The target is RelE from Rhodospirillales, the mRNA-degrading toxin of the RelBE toxin-antitoxin system. The site centres on an exposed strand near its N-terminus and takes in the neighbouring loops and helices.

Target sequence: MPLFSTDSAISILEFPAFASDADKLFTREELDDLRSFLALNPEAGDRIPGTGGIRKLRVGLEKKGKGKRGGARVIYYFHNPKIPLALLAIYAKGEKIDLSEDEKKELRSLVHEYVAAFGG

Starting minibinder, 68 residues: MKIKDYFRVYLMKDGKKLGELRVPSGNLKHLKETLEELAKNPNIYFEKEPGESNEEALEEIEKLIEEQ

Here is the predicted structure of the unmutated complex.
Amino acid sequence: MPLFSTDSAISILEFPAFASDADKLFTREELDDLRSFLALNPEAGDRIPGTGGIRKLRVGLEKKGKGKRGGARVIYYFHNPKIPLALLAIYAKGEKIDLSEDEKKELRSLVHEYVAAFGG
Amino acid sequence: MKIKDYFRVYLMKDGKKLGELRVPSGNLKHLKETLEELAKNPNIYFEKEPGESNEEALEEIEKLIEEQ
Repeated sequence: MPLFSTDSAISILEFPAFASDADKLFTREELDDLRSFLALNPEAGDRIPGTGGIRKLRVGLEKKGKGKRGGARVIYYFHNPKIPLALLAIYAKGEKIDLSEDEKKELRSLVHEYVAAFGG
Repeated sequence: MKIKDYFRVYLMKDGKKLGELRVPSGNLKHLKETLEELAKNPNIYFEKEPGESNEEALEEIEKLIEEQ
């Protein structure tokens, strides 16, 4: 059961890096399902410590070609419903296990720009 | 409402596109209300015809509501 009704689903912003990489990893239907899921469950991902609201969501991928297709990590920002949920980055499982400190710093900078743009 | 049905909006700051916002559009009245709130932010630009203002785009949505 979704946490919110359709009338209360939040808006989602997609950063260019997310959009580009997500097209490589997901089918259109899988992307639509991810967007729907996060719009109704914005806090489903685990908070990444020290990032002020950045979260990581693990998703499974199933593609033709078969076998276990590992998963992906969706990196997104959600703090409150007045600022749209921002899809920041995505990477395949096996590509990396955790974000480096440099990557966390880069993501915090992106979030800072994002929040400033919304007057946050 | 299906999330697949969305209206695309751009977030711009200091001449840079930070990203594309997907606003649910299955309920046209809800869409209009959401876009009206977003339009208050000077960094928000609706996907629209070249030269068209955000206000003109909202008028088109309002016409669609009236035609239902």

All effects on binding were judged from computed structures of the complex, so neither structures nor outcomes were measured. Initially, binder Glu20 and Arg22 made backbone hydrogen bonds with target Glu14 and Ile12, while binder Leu11, Leu38 and Ile44 gathered around target Phe118.

## Mutant 1: G26S

Engineered into the starting design, G26S tightened predicted binding. Neither glycine nor serine at this position in the binder's first helix touched the target consistently, but the pose shifted and binder Ile3 reached target Leu40. Serine's less flexible backbone may have helped indirectly. This mutant became the parent sequence.

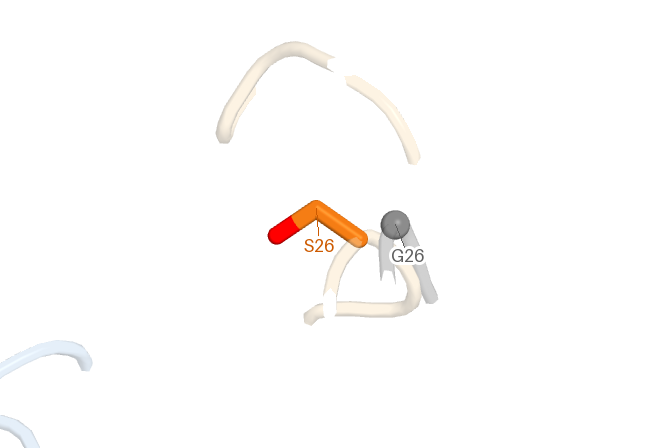
G26S, with the old side chain gray and the new one orange; target residues, otherwise blue, are too distant to appear. Throughout, dashed lines are the polar contacts of just the one model drawn; the discussion ignores those that don't recur across predictions.

## Mutant 2: L18W

The L18W variant was about equal to the parent sequence in predicted binding. On the binder's second strand, leucine had touched target Glu113, and tryptophan added Phe15, Tyr114 and Ala117. The larger ring covered more surface without evident benefit, so leucine stayed.

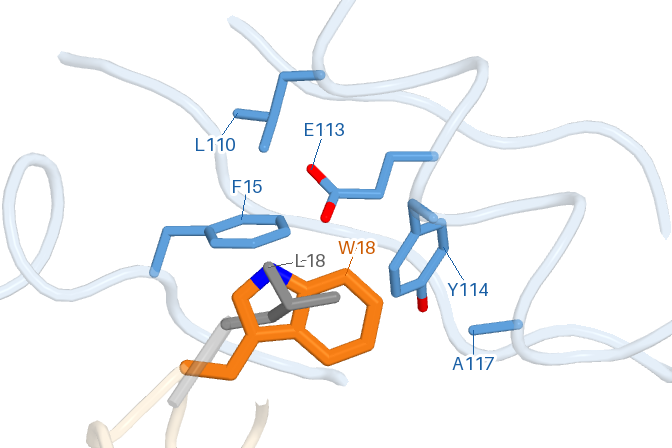
L18W beside target Phe15, Glu113, Tyr114 and Ala117.

## Mutant 3: I3M

Binding-wise, I3M was essentially unchanged in the prediction. Ile3, in the binder's N-terminal loop, had rested against target Ala9, Ser36 and Leu40, whereas the more flexible methionine found no lasting partner. A contact gained between binder Ile44 and target Phe118 may have compensated. The mutation was not kept.

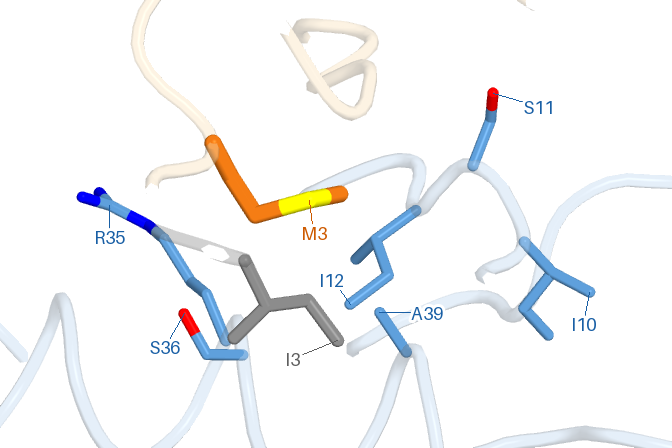
I3M near target Ile10, Arg35 and Ser36, with the old binder laid onto the new pose.

## Mutant 4: R22Q

Introducing R22Q loosened predicted binding. On the binder's second strand, arginine had combined its backbone bond to target Ile12 with a salt bridge to Glu14. Neutral glutamine cannot form that bridge, but the mutant could not be placed reliably on the target, leaving the cause uncertain. Arginine stayed.

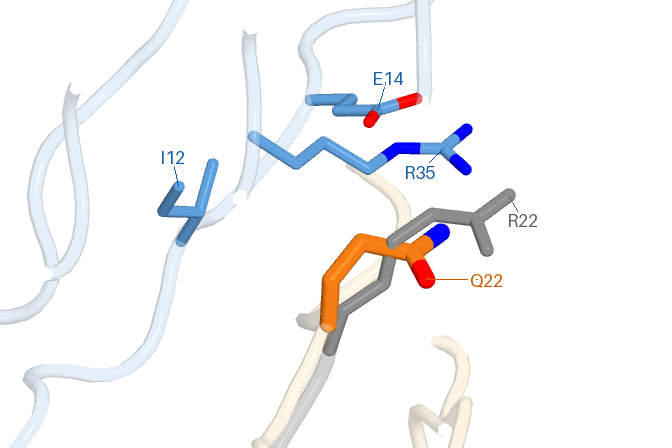
R22Q with target Ile12, Glu14 and Arg35.

## Mutant 5: E20A and L21R

The E20A/L21R variant was computed to bind much like the parent sequence. Binder Glu20 had paired with the backbone of target Glu14, and binder Leu21 had sat against target Leu13 and Pro84. Neither replacement held a contact, and the binder docked differently, so the tie said little about tolerance in the original pose. Both were dropped.

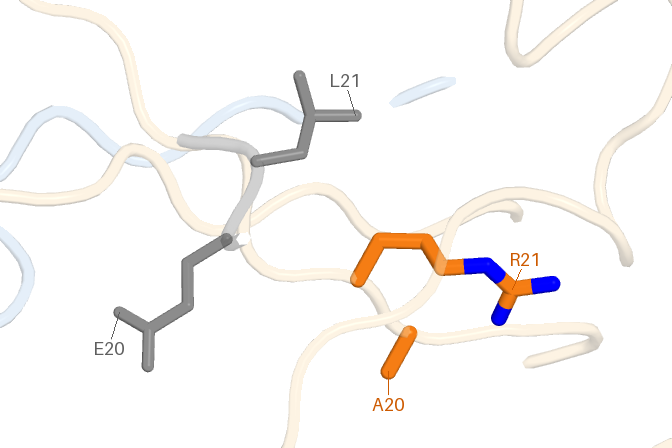
E20A and L21R, with the old binder laid onto the new pose and no target residue in range.

## Mutant 6: Y6W

Predicted binding improved with Y6W. Both rings, on the binder's first strand, lay against target Arg35, and binder Ile3 lost its contact with target Leu40. Tryptophan's broader, electron-rich face plausibly made a better partner for the arginine. Y6W joined the parent sequence.

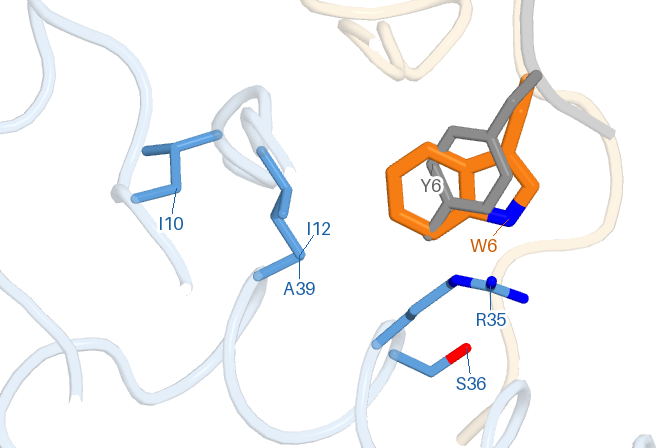
Y6W among target Ile12, Arg35, Ser36 and Ala39.

## Mutant 7: R22D

Built into the parent sequence, R22D greatly weakened predicted binding. Aspartate kept the backbone bond to target Ile12 and formed a salt bridge with target Arg35, but put negative charge beside Glu14, arginine's former partner. Binder Arg8 also came close to target Arg35, and binder Asn27 lost its hydrogen bond to target Ser11. These costs probably outweighed the new bridge, and the mutation was discarded.

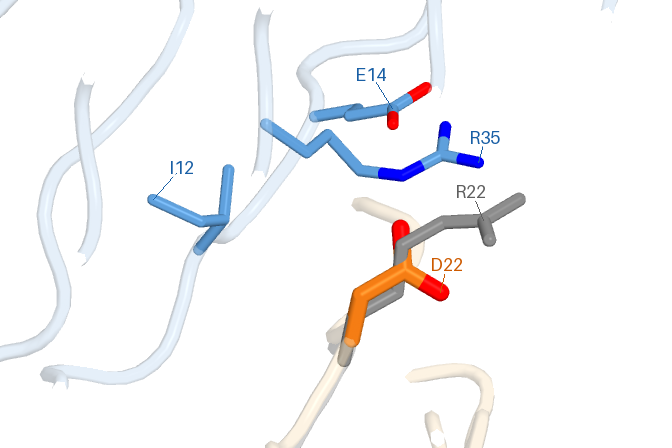
R22D with target Ile12, Glu14 and Arg35.

## Mutant 8: S26Y

The S26Y variant was a weaker predicted binder than the parent sequence. By now, binder Ser26 hydrogen-bonded to the backbone of target Thr6 and touched Asp7; tyrosine kept only the latter contact. Binder Asn27, His30 and Thr34 also lost contacts with target Ser11, Lys82 and Phe118, respectively, suggesting that the bulky ring unseated the helix. Serine stayed.

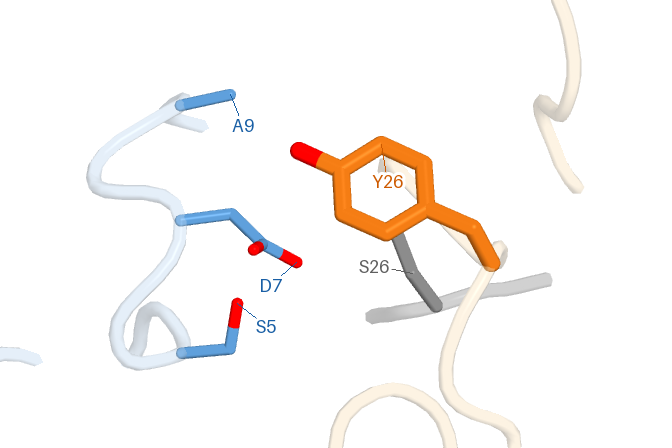
S26Y near target Ser5, Asp7 and Ala9, with the old binder laid onto the new pose.

## Mutant 9: N27L

Binding-wise, N27L was predicted to be impaired. Asparagine, on the binder's first helix, had hydrogen-bonded to target Ser11, while leucine leaned on target Ser5, Thr6 and Ile10. Binder Ser26, His30 and Thr34 lost packing too. Nonpolar contact apparently could not replace a bond that helped position the helix, and Asn27 was retained.

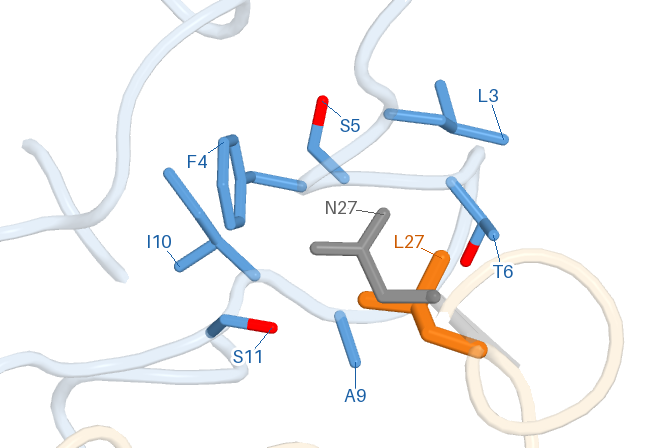
N27L among target Ser5, Thr6, Ile10 and Ser11.

## Mutant 10: I3K

Putting I3K into the parent sequence sharply loosened modelled binding. Isoleucine had nestled against target Ala9 and Ser36, with its backbone hydrogen-bonded to the latter. Lysine instead lay beside the like-charged target Arg28, and binder Pro24 and Asn27 lost their contacts with target Ser11. Since methionine had been tolerated, charge was the likelier problem. The mutation was dropped.

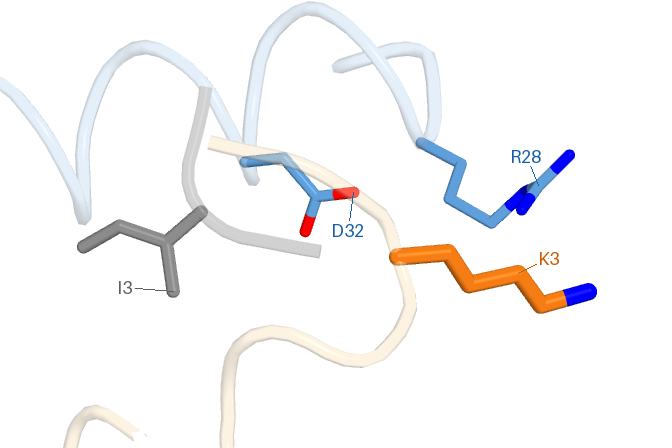
I3K near target Arg28 and Asp32, with the old binder laid onto the new pose.

## Mutant 11: S26G

The S26G reversion was computed to bind more weakly than the parent sequence. Glycine gave up serine's hydrogen bond to target Thr6 and its contact with Asp7, while binder Asn27 and His30 lost contacts as well. Taken with the tyrosine result, this suggested a need for a small hydrogen-bonding side chain. Ser26 remained.

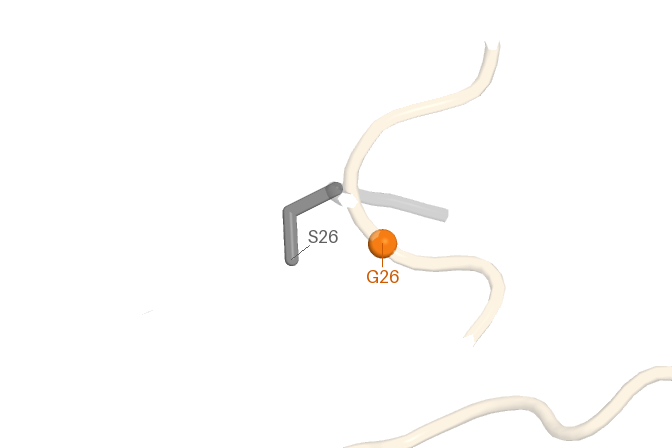
S26G, with the old binder laid onto the new pose and no target residue in range.

## Mutant 12: L18N and G19A

Predicted binding was severely impaired in the L18N/G19A variant. Binder Leu18 had packed against target Leu13 and Phe15, but asparagine only grazed Phe15 and Pro16. Alanine settled onto target Leu13 and Phe15, which glycine had merely brushed. Lost hydrophobic contact or crowding by the new methyl group could have been responsible, but the pair was never separated. Neither was kept.

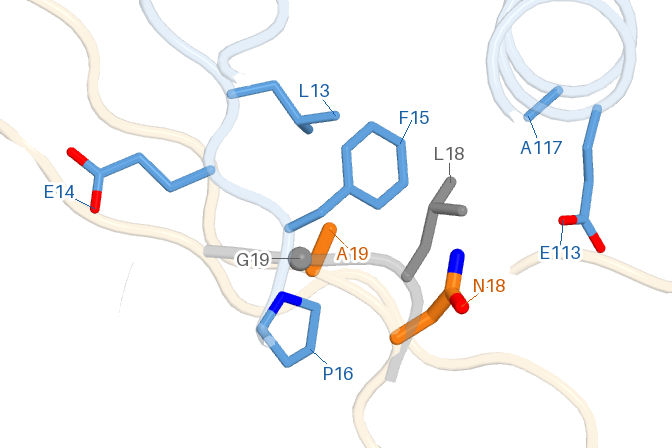
L18N and G19A beside target Leu13, Glu14, Phe15 and Pro16.

## Mutant 13: M1Y and L38A

Engineered in together, M1Y and L38A preserved predicted binding. At the binder's N-terminus, tyrosine kept methionine's contact with target Leu40 and added Thr6. In the binder's helix, alanine still touched target Phe118 but lost leucine's reach to Ala117. A gain may have cancelled a loss, or both may have mattered little. Neither was carried forward.

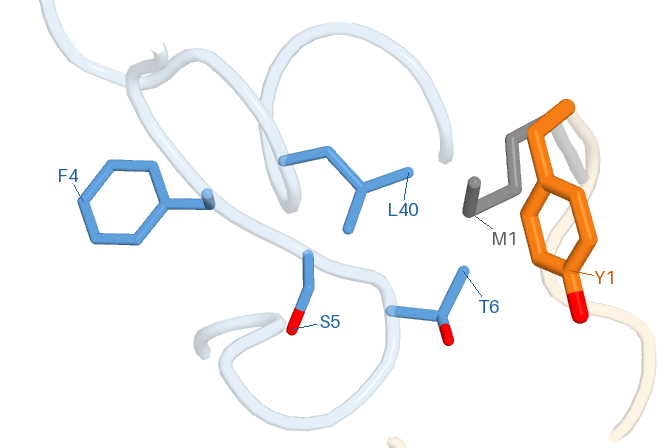
M1Y near target Phe4, Ser5, Thr6 and Leu40.

## Mutant 14: L31I and E49L

The L31I/E49L variant was a stronger predicted binder than the parent sequence. Binder Leu31 had packed against target Ser11, whereas isoleucine only skimmed Ser11 and Pro84. Binder loop position 49 had no stable contact either way.

Elsewhere, binder Asn27 gained packing on target Ile10 and a hydrogen bond to the Ser11 backbone, and binder Lys17 reached target Pro16. The helix may have seated better, though neither mutation could be credited alone. Both entered the parent sequence.

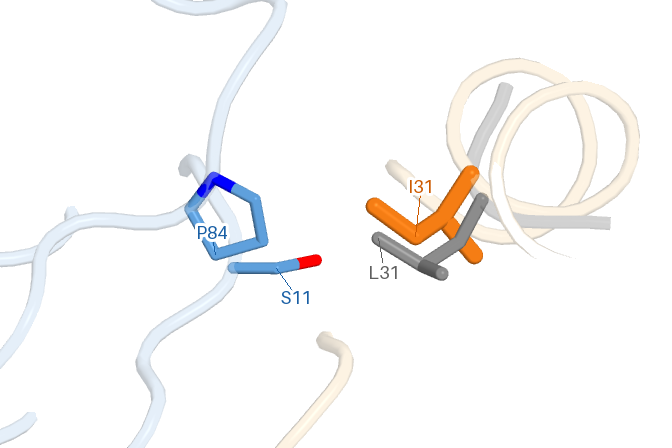
L31I with target Ser11 and Pro84.

## Mutant 15: L21I

Binding-wise, L21I was modelled as about unchanged. Isoleucine held on to target Leu13 but lost leucine's contact with Pro84, while other contacts came and went. Branched hydrophobic residues suit strands, which may explain the tolerance. Leucine stayed.

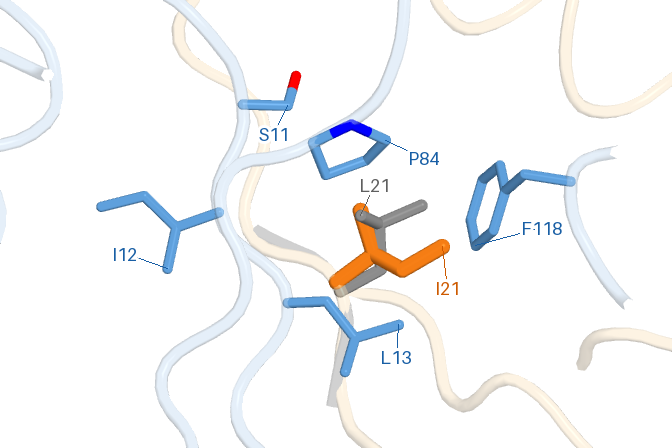
L21I among target Leu13, Pro84 and Phe118.

## Mutant 16: R22H

Introducing R22H maintained predicted binding. Histidine kept the backbone bond to target Ile12 and the packing on Glu14 and Arg35, replacing the Glu14 salt bridge with a hydrogen bond. A full positive charge therefore seemed dispensable. Glutamine can also donate hydrogen bonds yet had fared worse in an earlier parent sequence, so shape or context probably mattered too. Arg22 was retained.

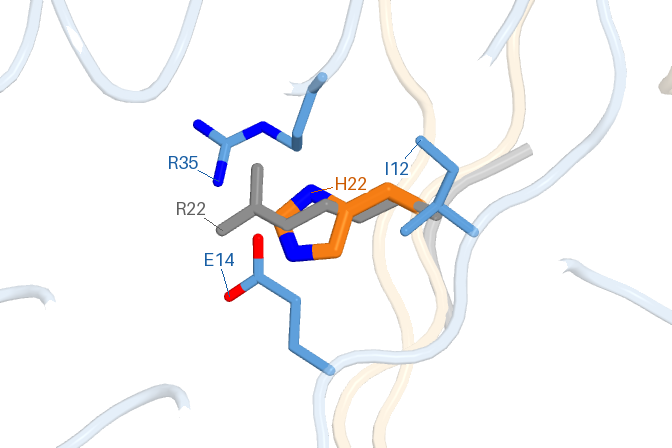
R22H with target Ile12, Glu14 and Arg35.

## Mutant 17: E20I and Y45R

The E20I/Y45R variant was predicted to bind more strongly than the parent sequence. Isoleucine preserved the backbone bond to target Glu14 while removing a negative charge beside it. Binder Trp6 and Leu18 also gained contacts with target Ile12 and Leu13. Position 45, on the binder's third strand, had no persistent target contact before or after. Relief of repulsion was a plausible explanation, although E20I was never tested alone. Both mutations were kept.

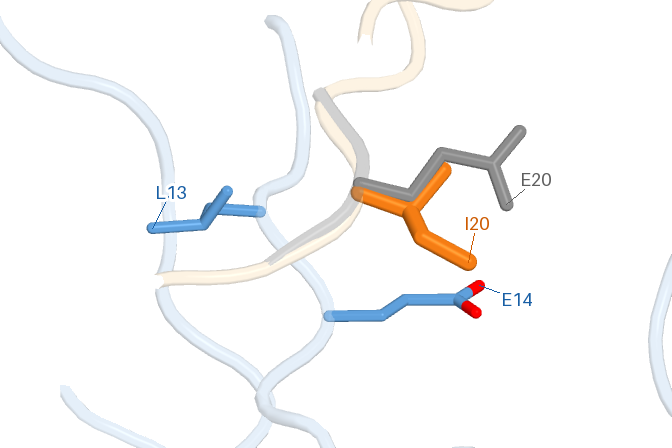
E20I beside target Leu13 and Glu14.

## Mutant 18: N41D

Computed binding was effectively unchanged by N41D. Neither residue at this binder loop position engaged the target steadily, so the added charge presumably had little to act on. Some packing disappeared elsewhere, including binder Ile44 on target Ala117, without a clear cost. Asparagine stayed.

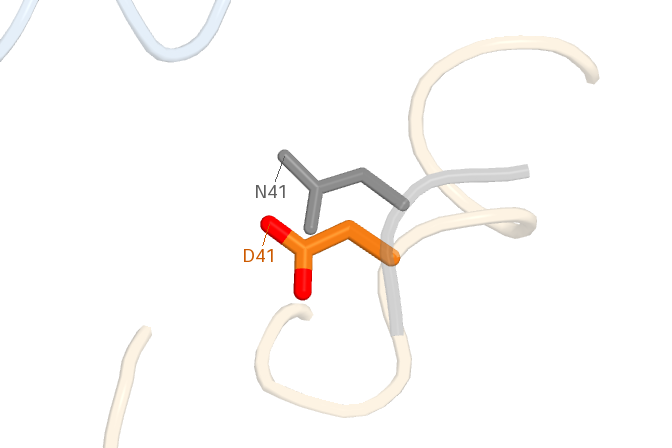
N41D, with no target residue near enough to draw.

## Mutant 19: E52Q

Engineered into the parent sequence, E52Q left predicted binding about where it was. Neither glutamate nor glutamine in this binder loop had a regular target partner, which probably made the charge unimportant. Binder Ile3 gained target Leu40, while binder Trp6 lost target Ile12. The mutation was not adopted.

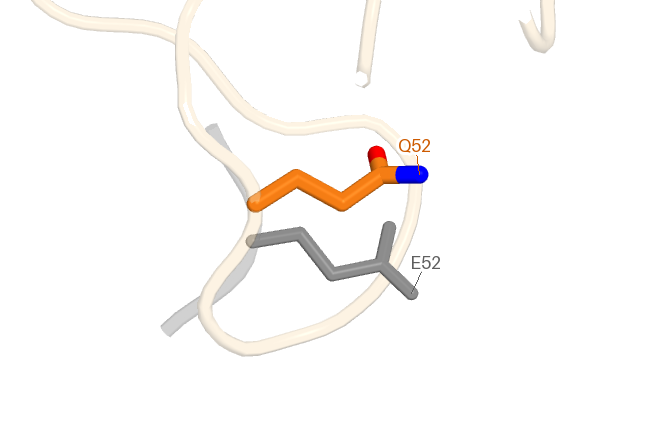
E52Q, with no target residue near enough to draw.

## What this target wants

The best design was mutant 17, carrying Y6W, E20I, G26S, L31I, Y45R and E49L. Its predicted binding was far better than the starting design's, and its interface was modelled with confidence.

Final sequence: MKIKDWFRVYLMKDGKKLGILRVPSSNLKHIKETLEELAKNPNIRFEKLPGESNEEALEEIEKLIEEQ

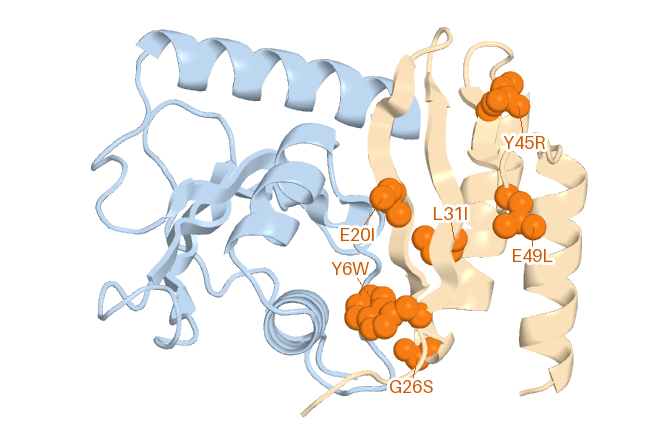
The final complex, with the target pale blue, the binder pale orange and side chains that differ from the start as orange spheres.

The predictions favored a binder strand paired through positions 20 and 22 with target Glu14 and Ile12. Arginine or histidine suited binder position 22, and uncharged isoleucine at 20 was part of an improved pair. Around that strand, they favored binder Trp6 against target Arg35, plus small, polar Ser26 and Asn27 bonding to target Thr6 and Ser11. Hydrophobic binder residues completed the interface: Ile3 met target Ala9 and Ser36, while Leu11, Leu18, Leu21 and Leu38 covered the target's Leu13 and Phe118 patch.

On the binder, the predictions argued against aspartate or glutamine at 22, lysine at 3, glycine or tyrosine at 26, leucine at 27, and Asn18 combined with Ala19.